# Mutating a minibinder against a Persicobacter CBS domain-containing protein

The target is a CBS domain-containing protein from Persicobacter.

Target sequence: MNFKPARKEPEVNRYQYEKVTRFMNKSLVTISPNENAFDAMDFLLEKRISGAPVLDVSGKLIGIITESDFLRMVLDRAYDNHPVRGNLVKDYMTTDLTTVHSDMDLFDVAQMFTRSPYKRFPVLENGKLLGLVSRRDILKAALLVKSTTW

Starting binder sequence: DDDDDDLDDELDDDDRRRRRERLRRLVEAAERLLEKIRSNSRGKAELIRILRKLLRFLLRALRGEGDPDAEYDEYFDAAQAALDDDDDDDDQ

Co-folded model of the target and the binder:
Amino acid sequence: MNFKPARKEPEVNRYQYEKVTRFMNKSLVTISPNENAFDAMDFLLEKRISGAPVLDVSGKLIGIITESDFLRMVLDRAYDNHPVRGNLVKDYMTTDLTTVHSDMDLFDVAQMFTRSPYKRFPVLENGKLLGLVSRRDILKAALLVKSTTW
Amino acid sequence: DDDDDDLDDELDDDDRRRRRERLRRLVEAAERLLEKIRSNSRGKAELIRILRKLLRFLLRALRGEGDPDAEYDEYFDAAQAALDDDDDDDDQ
């Protein structure tokens, strides 16, 4: 049985941040790397989505395809001397990914956004995609922490 | 004979260069729209709508659909008008 004399044991931090899995976007639209890139862009436009994770058949995150990648695909065909790399999502997707671990909290993710030009990060657990987190998600979560801690 | 094969064979280097130049200009306009959407807190929905129309046009143009010469000015002008909405004339 622990005793609490006038000097307290180390205080629990009364100020804690939610884990990213509590505020990330879980409604995911994903794309196959072997899909035709033009068809993938047509699909993203139909769904009104600016970018999507690319998963292999096992569900592992292997890239992200965005409207910017589509524009670069168009530029490859518009500039002289630029090689055309192919027509598949995997030919144009971004593969050098910055990702968030599922055990990171609001503060951890906010710091990652200060180091990165990206608007969203994939949230992973053991390579499996759980969701996407955005700067807007951070702001919304920060307001909830403020209201509950104050 | 297949008219599509004859049309492809009749395109010369000047026509291909001109088409690539149009694609470059449309992509530049799309990139500026993307930047404006990223930085603008008001009117974003309209900018996104214009951008998506332009991206759909780019997709059709790459597939060889429609009449690109007749349609490029419409999409370019719409993008340019949306870009100019917050700025003074920059011809100077």

All structures and effects on binding described here are computed, and none has been tested by experiment.

1. The starting binder, our initial working design, receives R24K and K44L. Its Arg24, in helix 1, hydrogen-bonds to the backbone of target Ala78 and rests on target Tyr79; its Lys44, in helix 2, has no lasting contact. The mutations are predicted to render the binder much less sticky, with no reliable bound structure, and are dropped. Lysine keeps arginine's charge but lacks its flat, hydrogen-bonding guanidinium group, which may matter here.

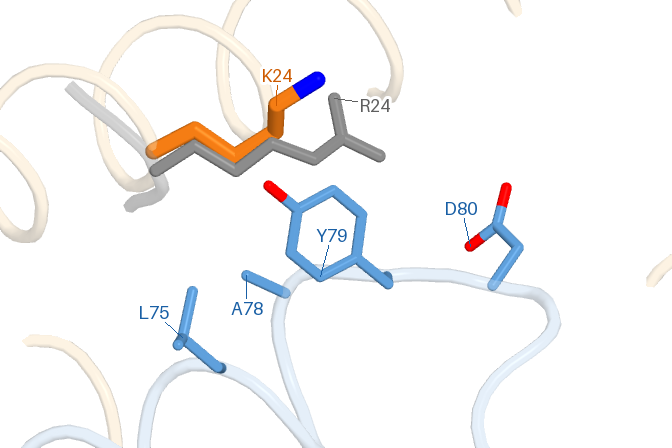
R24K beside target Leu75, Ala78, Tyr79 and Asp80, with the old side chain gray, the new one orange and target residues blue. The close-ups each come from a single predicted structure, whose polar contacts are dashed; only those that persist from model to model count as bonds in the text.

2. R24Y replaces the same binder arginine, while L59I alters a helix 2 leucine lying against target Phe38, Asp42 and Phe70. With both in place, the binder is expected to fall far short of the working design, and its placement is uncertain. Isoleucine branches closer to the backbone and may fit differently, but the lost arginine could equally be responsible.

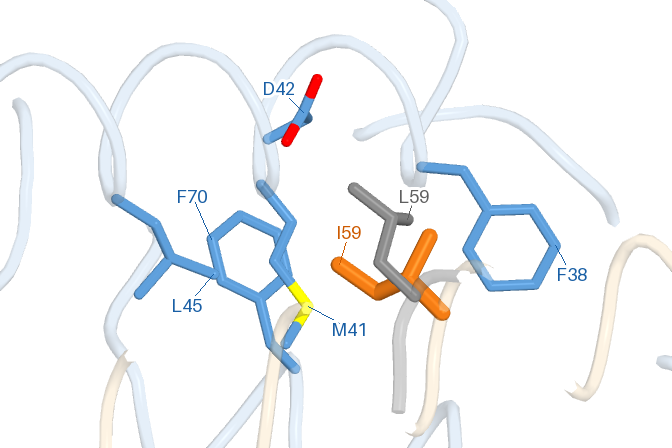
L59I near target Phe38, Met41, Asp42, Leu45 and Phe70.

3. L59I is now paired with R20H. Binder Arg20, in helix 1, leans on target Ala78 and forms a salt bridge with target Asp80. Predicted affinity drops steeply from that of the working design, and no convincing complex emerges. Histidine, shorter and mostly neutral, would probably lose the salt bridge, though its effect cannot be separated from that of L59I.

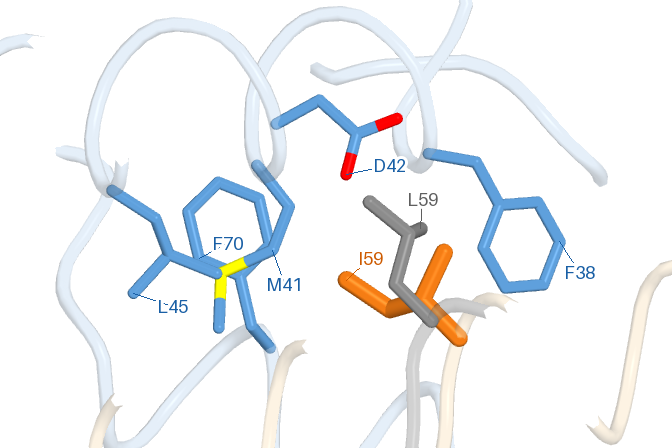
L59I with target Phe38, Asp42 and Phe70 among its neighbors.

4. This step combines R38L and R56W. Binder Arg38, in helix 1, only grazes target Lys119, while binder Arg56, in helix 2, lies along target Leu45 and hydrogen-bonds to its backbone. The pair makes the modeled binder far less sticky and leaves its position unresolved. A rigid tryptophan may be unable to supply both the packing and the hydrogen bond.

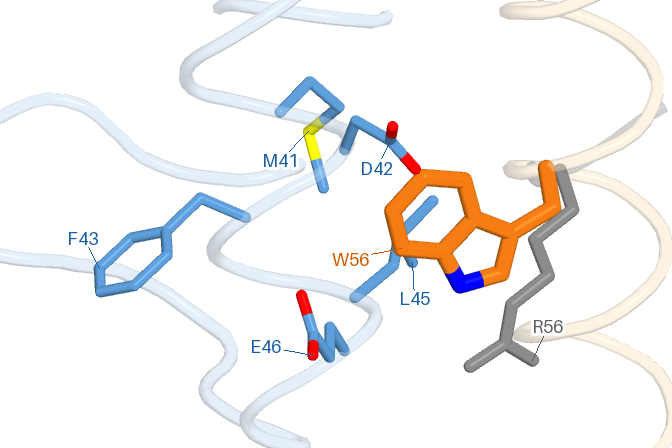
R56W overlaid on the working design's pose, near target Asp42, Leu45 and Glu46.

5. The mutations are E31R and R52Q. Binder Glu31, in helix 1, brushes target Leu71 and Leu75. Binder Arg52, in helix 2, contacts target Leu45 and Arg48, hydrogen-bonding to the latter's backbone. The variant is predicted to underperform the working design badly, without a dependable docking arrangement. Glutamine may be too short to stand in for Arg52, and Arg31 would keep a charge beside a greasy patch.

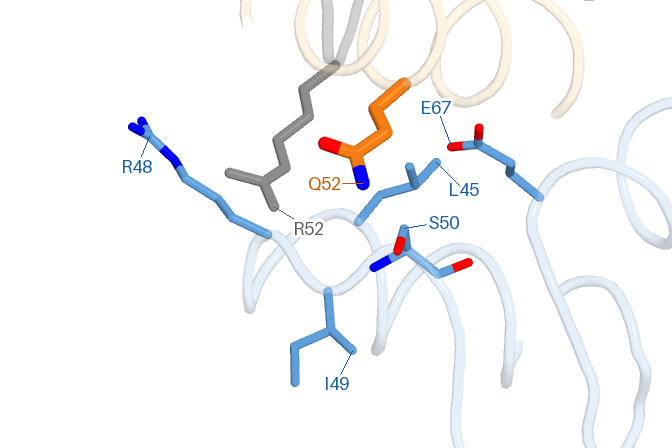
R52Q near target Leu45, Arg48 and Glu67.

6. R56D and L58F both alter helix 2, where binder Arg56 holds target Leu45 and binder Leu58 lightly touches target Phe70, Leu71 and Val74. Computed affinity shows a large decline, with no trustworthy bound structure. Aspartate would bring negative charge near target Asp42 and Glu46, and phenylalanine might crowd the neighboring hydrophobic surface.

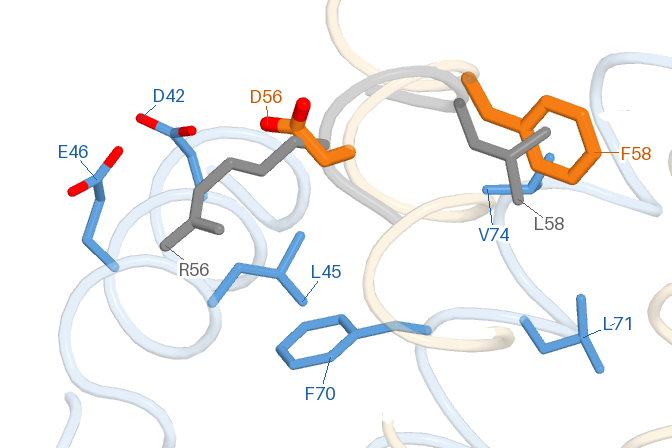
L58F and R56D near target Asp42, Leu45, Glu46, Phe70, Leu71 and Val74.

7. R24H and L59I replace the binder residues that meet target Ala78 and Tyr79, and target Phe38, Asp42 and Phe70, respectively. They render the binder much less sticky in the prediction, which settles on no clear complex. Every variant so far lacking Arg24 or carrying Ile59 has fared poorly, but neither change has been tried alone.

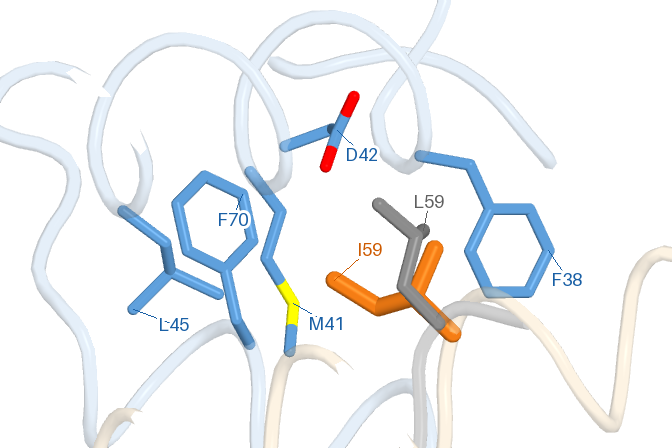
L59I facing target Phe38, Met41 and Phe70.

8. L23F and R38E change two lightly engaged residues of helix 1: binder Leu23 skims target Ala78, and binder Arg38 skims target Lys119. The binder is expected to trail the working design by a wide margin, and cannot be placed with confidence. Such faint contacts do not explain the loss, although the phenyl ring may need more room than is available.

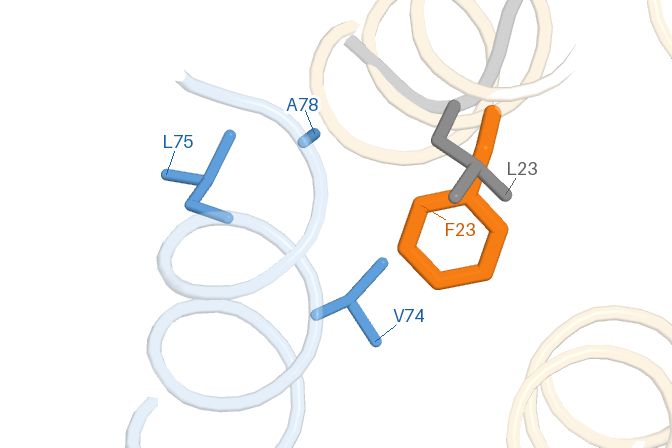
L23F overlaid on the working design's pose, near target Val74, Leu75 and Ala78.

9. R20Y and L59V are introduced together. Binder Arg20 contacts target Ala78 and Asp80, and binder Leu59 contacts target Phe38, Asp42 and Phe70. Predicted affinity improves, and this variant becomes the working design. Tyr20 gives up the salt bridge but lies against target Ala78 and Tyr79, while Val59 meets target Met41 and Phe70. Binder Leu23 settles onto target Ala78, and binder Arg24 loses its hydrogen bond and its contact with target Tyr79. Better nonpolar packing may outweigh the lost polar contacts, though either mutation could be responsible. Since valine branches as isoleucine does, branching alone cannot explain the L59I results.

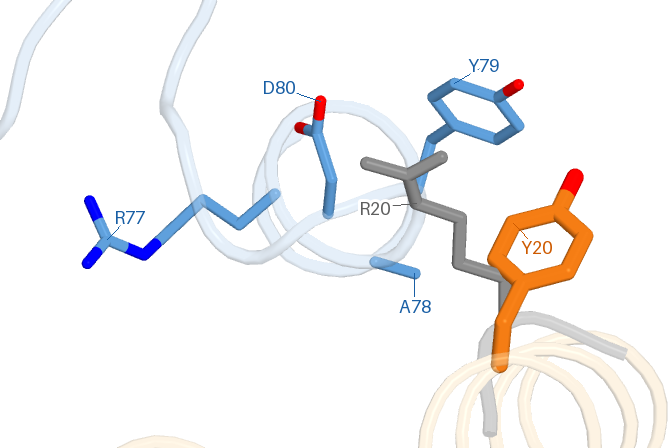
R20Y beside target Arg77, Ala78, Tyr79 and Asp80.

10. Y20F removes the hydroxyl from the binder ring resting on target Ala78 and Tyr79. R52T shortens a binder arginine that contacts target Leu45 and Arg48 and now forms a salt bridge with target Glu67. The modeled binder becomes far less sticky, with no credible bound arrangement, so both mutations are discarded. Threonine lacks arginine's reach and charge, a plausible cause, although the hydroxyl may matter too.

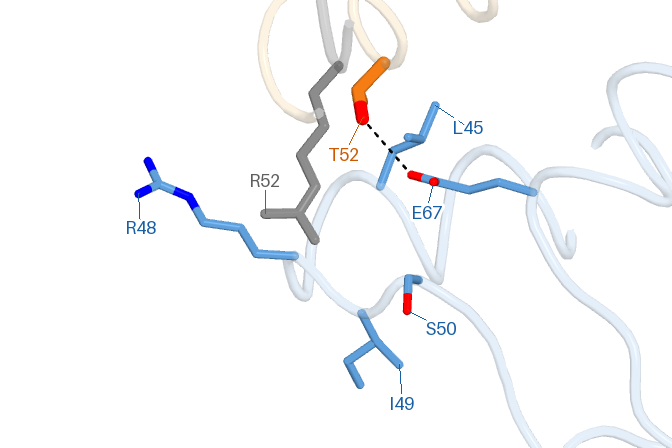
R52T near target Leu45, Arg48 and Glu67.

11. The mutations are E31F and K44E. Binder Glu31 makes only glancing contact with target Leu71 and Leu75, and binder Lys44 sits near the like-charged target Lys119. With these in place, the binder is predicted to outbind the working design, and both are carried forward. Phe31 rests on target Ser68 and Leu71, while Glu44 has no stable partner in this model. The gain could come from covering nonpolar surface, relieving charge repulsion, or both.

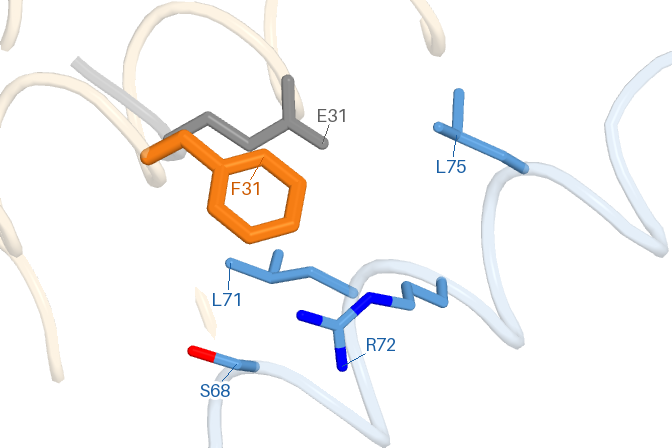
E31F near target Ser68, Leu71, Arg72 and Leu75.

12. L23Y and R24F place adjacent aromatic rings in helix 1, where binder Leu23 touches target Ala78 and binder Arg24 now lies on target Leu75. Computed affinity falls sharply from that of the working design, and the binding geometry is doubtful. The rings may crowd this surface, which would also fit the earlier results with L23F and R24Y.

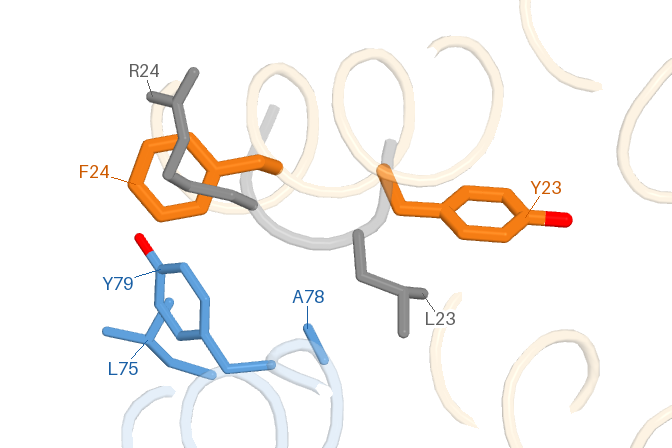
R24F and L23Y near target Leu75, Ala78 and Tyr79.

13. V59H and R63Y alter helix 2. Binder Val59 fits against target Met41 and Phe70, while binder Arg63 lies on target Phe38 and forms salt bridges with target Asp39 and Asp42. The mutations are predicted to leave the binder much less sticky, without a well-defined complex. Tyrosine cannot balance the aspartates' charge, and polar histidine probably suits the hydrophobic site poorly.

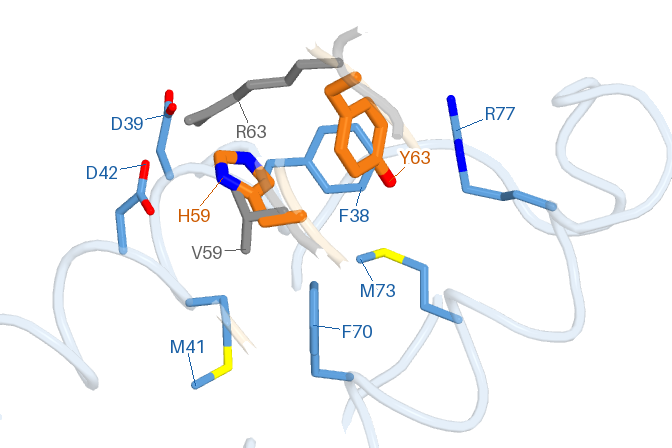
R63Y and V59H overlaid on the working design's pose, near target Phe38, Asp39, Met41, Asp42 and Phe70.

14. Y20H changes the binder's contact with target Ala78 and Tyr79, and R56P changes its contact with target Leu45. This variant is expected to bind far more weakly than the working design, and its position is unclear. Proline lacks a backbone amide hydrogen and may distort helix 2, while histidine offers less packing surface than tyrosine.

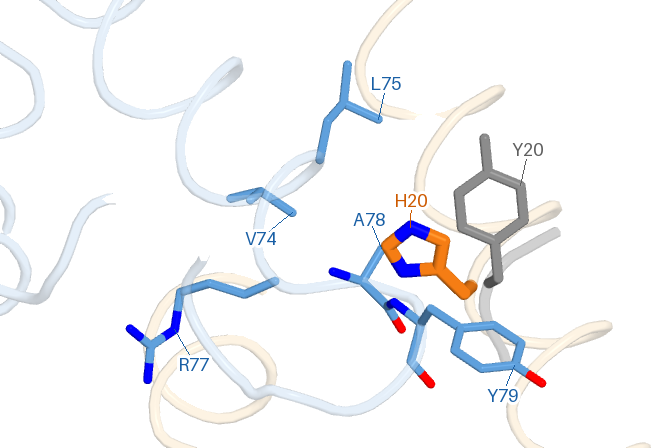
Y20H overlaid on the working design's pose, near target Arg77, Ala78 and Tyr79.

15. R56I and R63F substitute hydrophobic residues for the binder arginines that meet target Leu45 and target Phe38, Asp39 and Asp42, respectively. Predicted affinity is far below that of the working design, with no reliable docking. As in step 13, a ring at binder position 63 cannot form salt bridges, suggesting that this acidic stretch of the target prefers a positive partner.

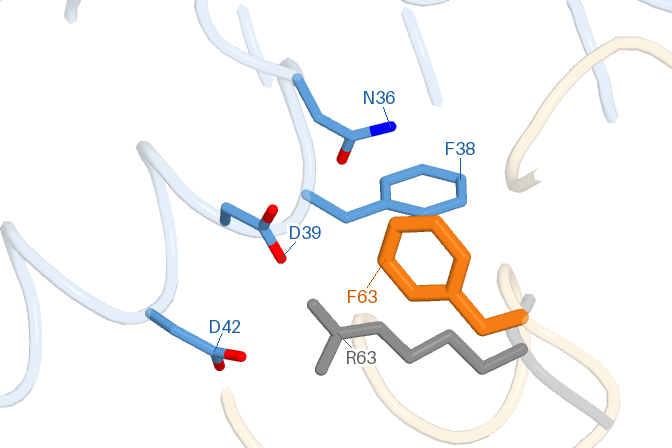
R63F overlaid on the working design's pose, near target Phe38, Asp39 and Asp42.

16. L7V lies in the binder's N-terminal loop and A61V in helix 2; neither original residue has a persistent target contact. The mutations render the modeled binder stickier, and the variant becomes the working design. Neither valine engages the target steadily, but binder Leu62 gains a contact with target Phe70. Val61 might nudge its neighbor into place, although the contacts do not establish a cause.

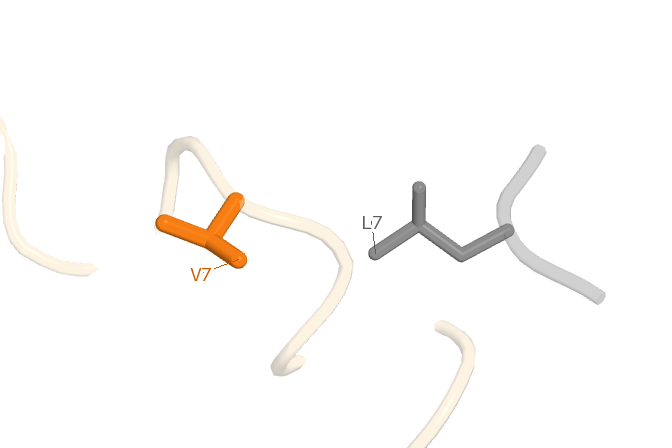
L7V, with the previous binder overlaid on the new pose and no target residue close enough to draw.

17. D3P changes a binder loop residue with no regular target contact, and R38D replaces a binder arginine now resting on target Pro117. The variant is predicted to underperform the working design and is set aside. Pro3 remains unengaged, while Asp38 contacts target Lys119 and forms a salt bridge with it. However, binder Arg16 loses its packing with target Tyr79, and binder Leu23 with target Ala78. The new charge pair apparently fails to repay the lost packing, though either mutation could cause that loss.

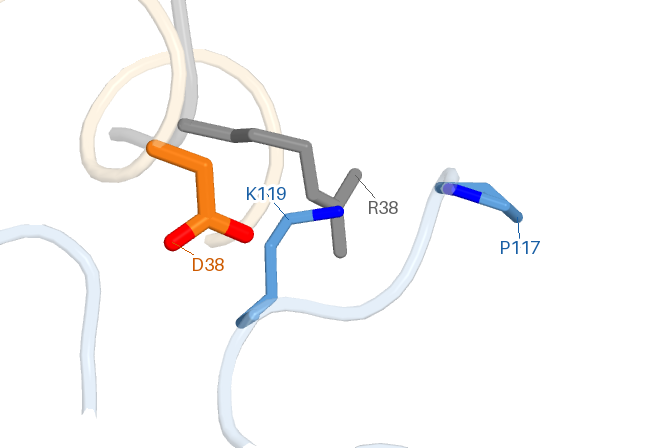
R38D beside target Pro117 and Lys119.

The best design overall comes from step 16 and carries L7V, R20Y, E31F, K44E, L59V and A61V. It is predicted to bind far better than the starting binder, with a confidently modeled interface.

Final binder sequence: DDDDDDVDDELDDDDRRRRYERLRRLVEAAFRLLEKIRSNSRGEAELIRILRKLLRFLVRVLRGEGDPDAEYDEYFDAAQAALDDDDDDDDQ

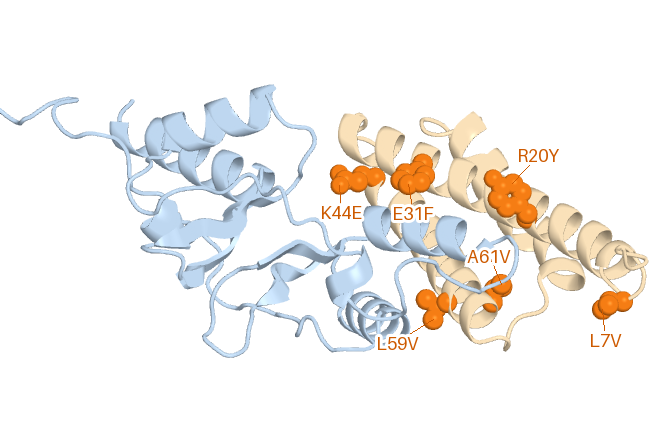
The whole final complex, with the target pale blue, the binder pale orange and side chains that differ from the start as orange spheres.

The predictions favor a hydrophobic center built from aliphatic side chains. Binder Val27, Ala30, Leu55, Leu58, Val59 and Leu62 together cover target Phe38, Met41, Leu45, Phe70, Leu71, Val74 and Leu75. Rings suit particular sites around it: binder Tyr20 against target Ala78 and Tyr79, and binder Phe31 against target Ser68 and Leu71. Binder Leu23 and Arg24 add packing on target Ala78 and Leu75, respectively.

Along helix 2, the models favor long, positive side chains. Binder Arg52 and Arg56 both pack on target Leu45 and hydrogen-bond to the target backbone, and binder Arg63 pairs with target Asp39 and Asp42. Binder position 44 appears to suit an acid, since Glu44 forms a salt bridge with target Arg136 in the final model.

The predictions discourage replacing binder arginines 24, 38, 52, 56 and 63, placing rings at binder positions 23 or 58, and using isoleucine or histidine at 59. Because every step changes two residues, these cautions rest on combinations and remain inferences for any single position.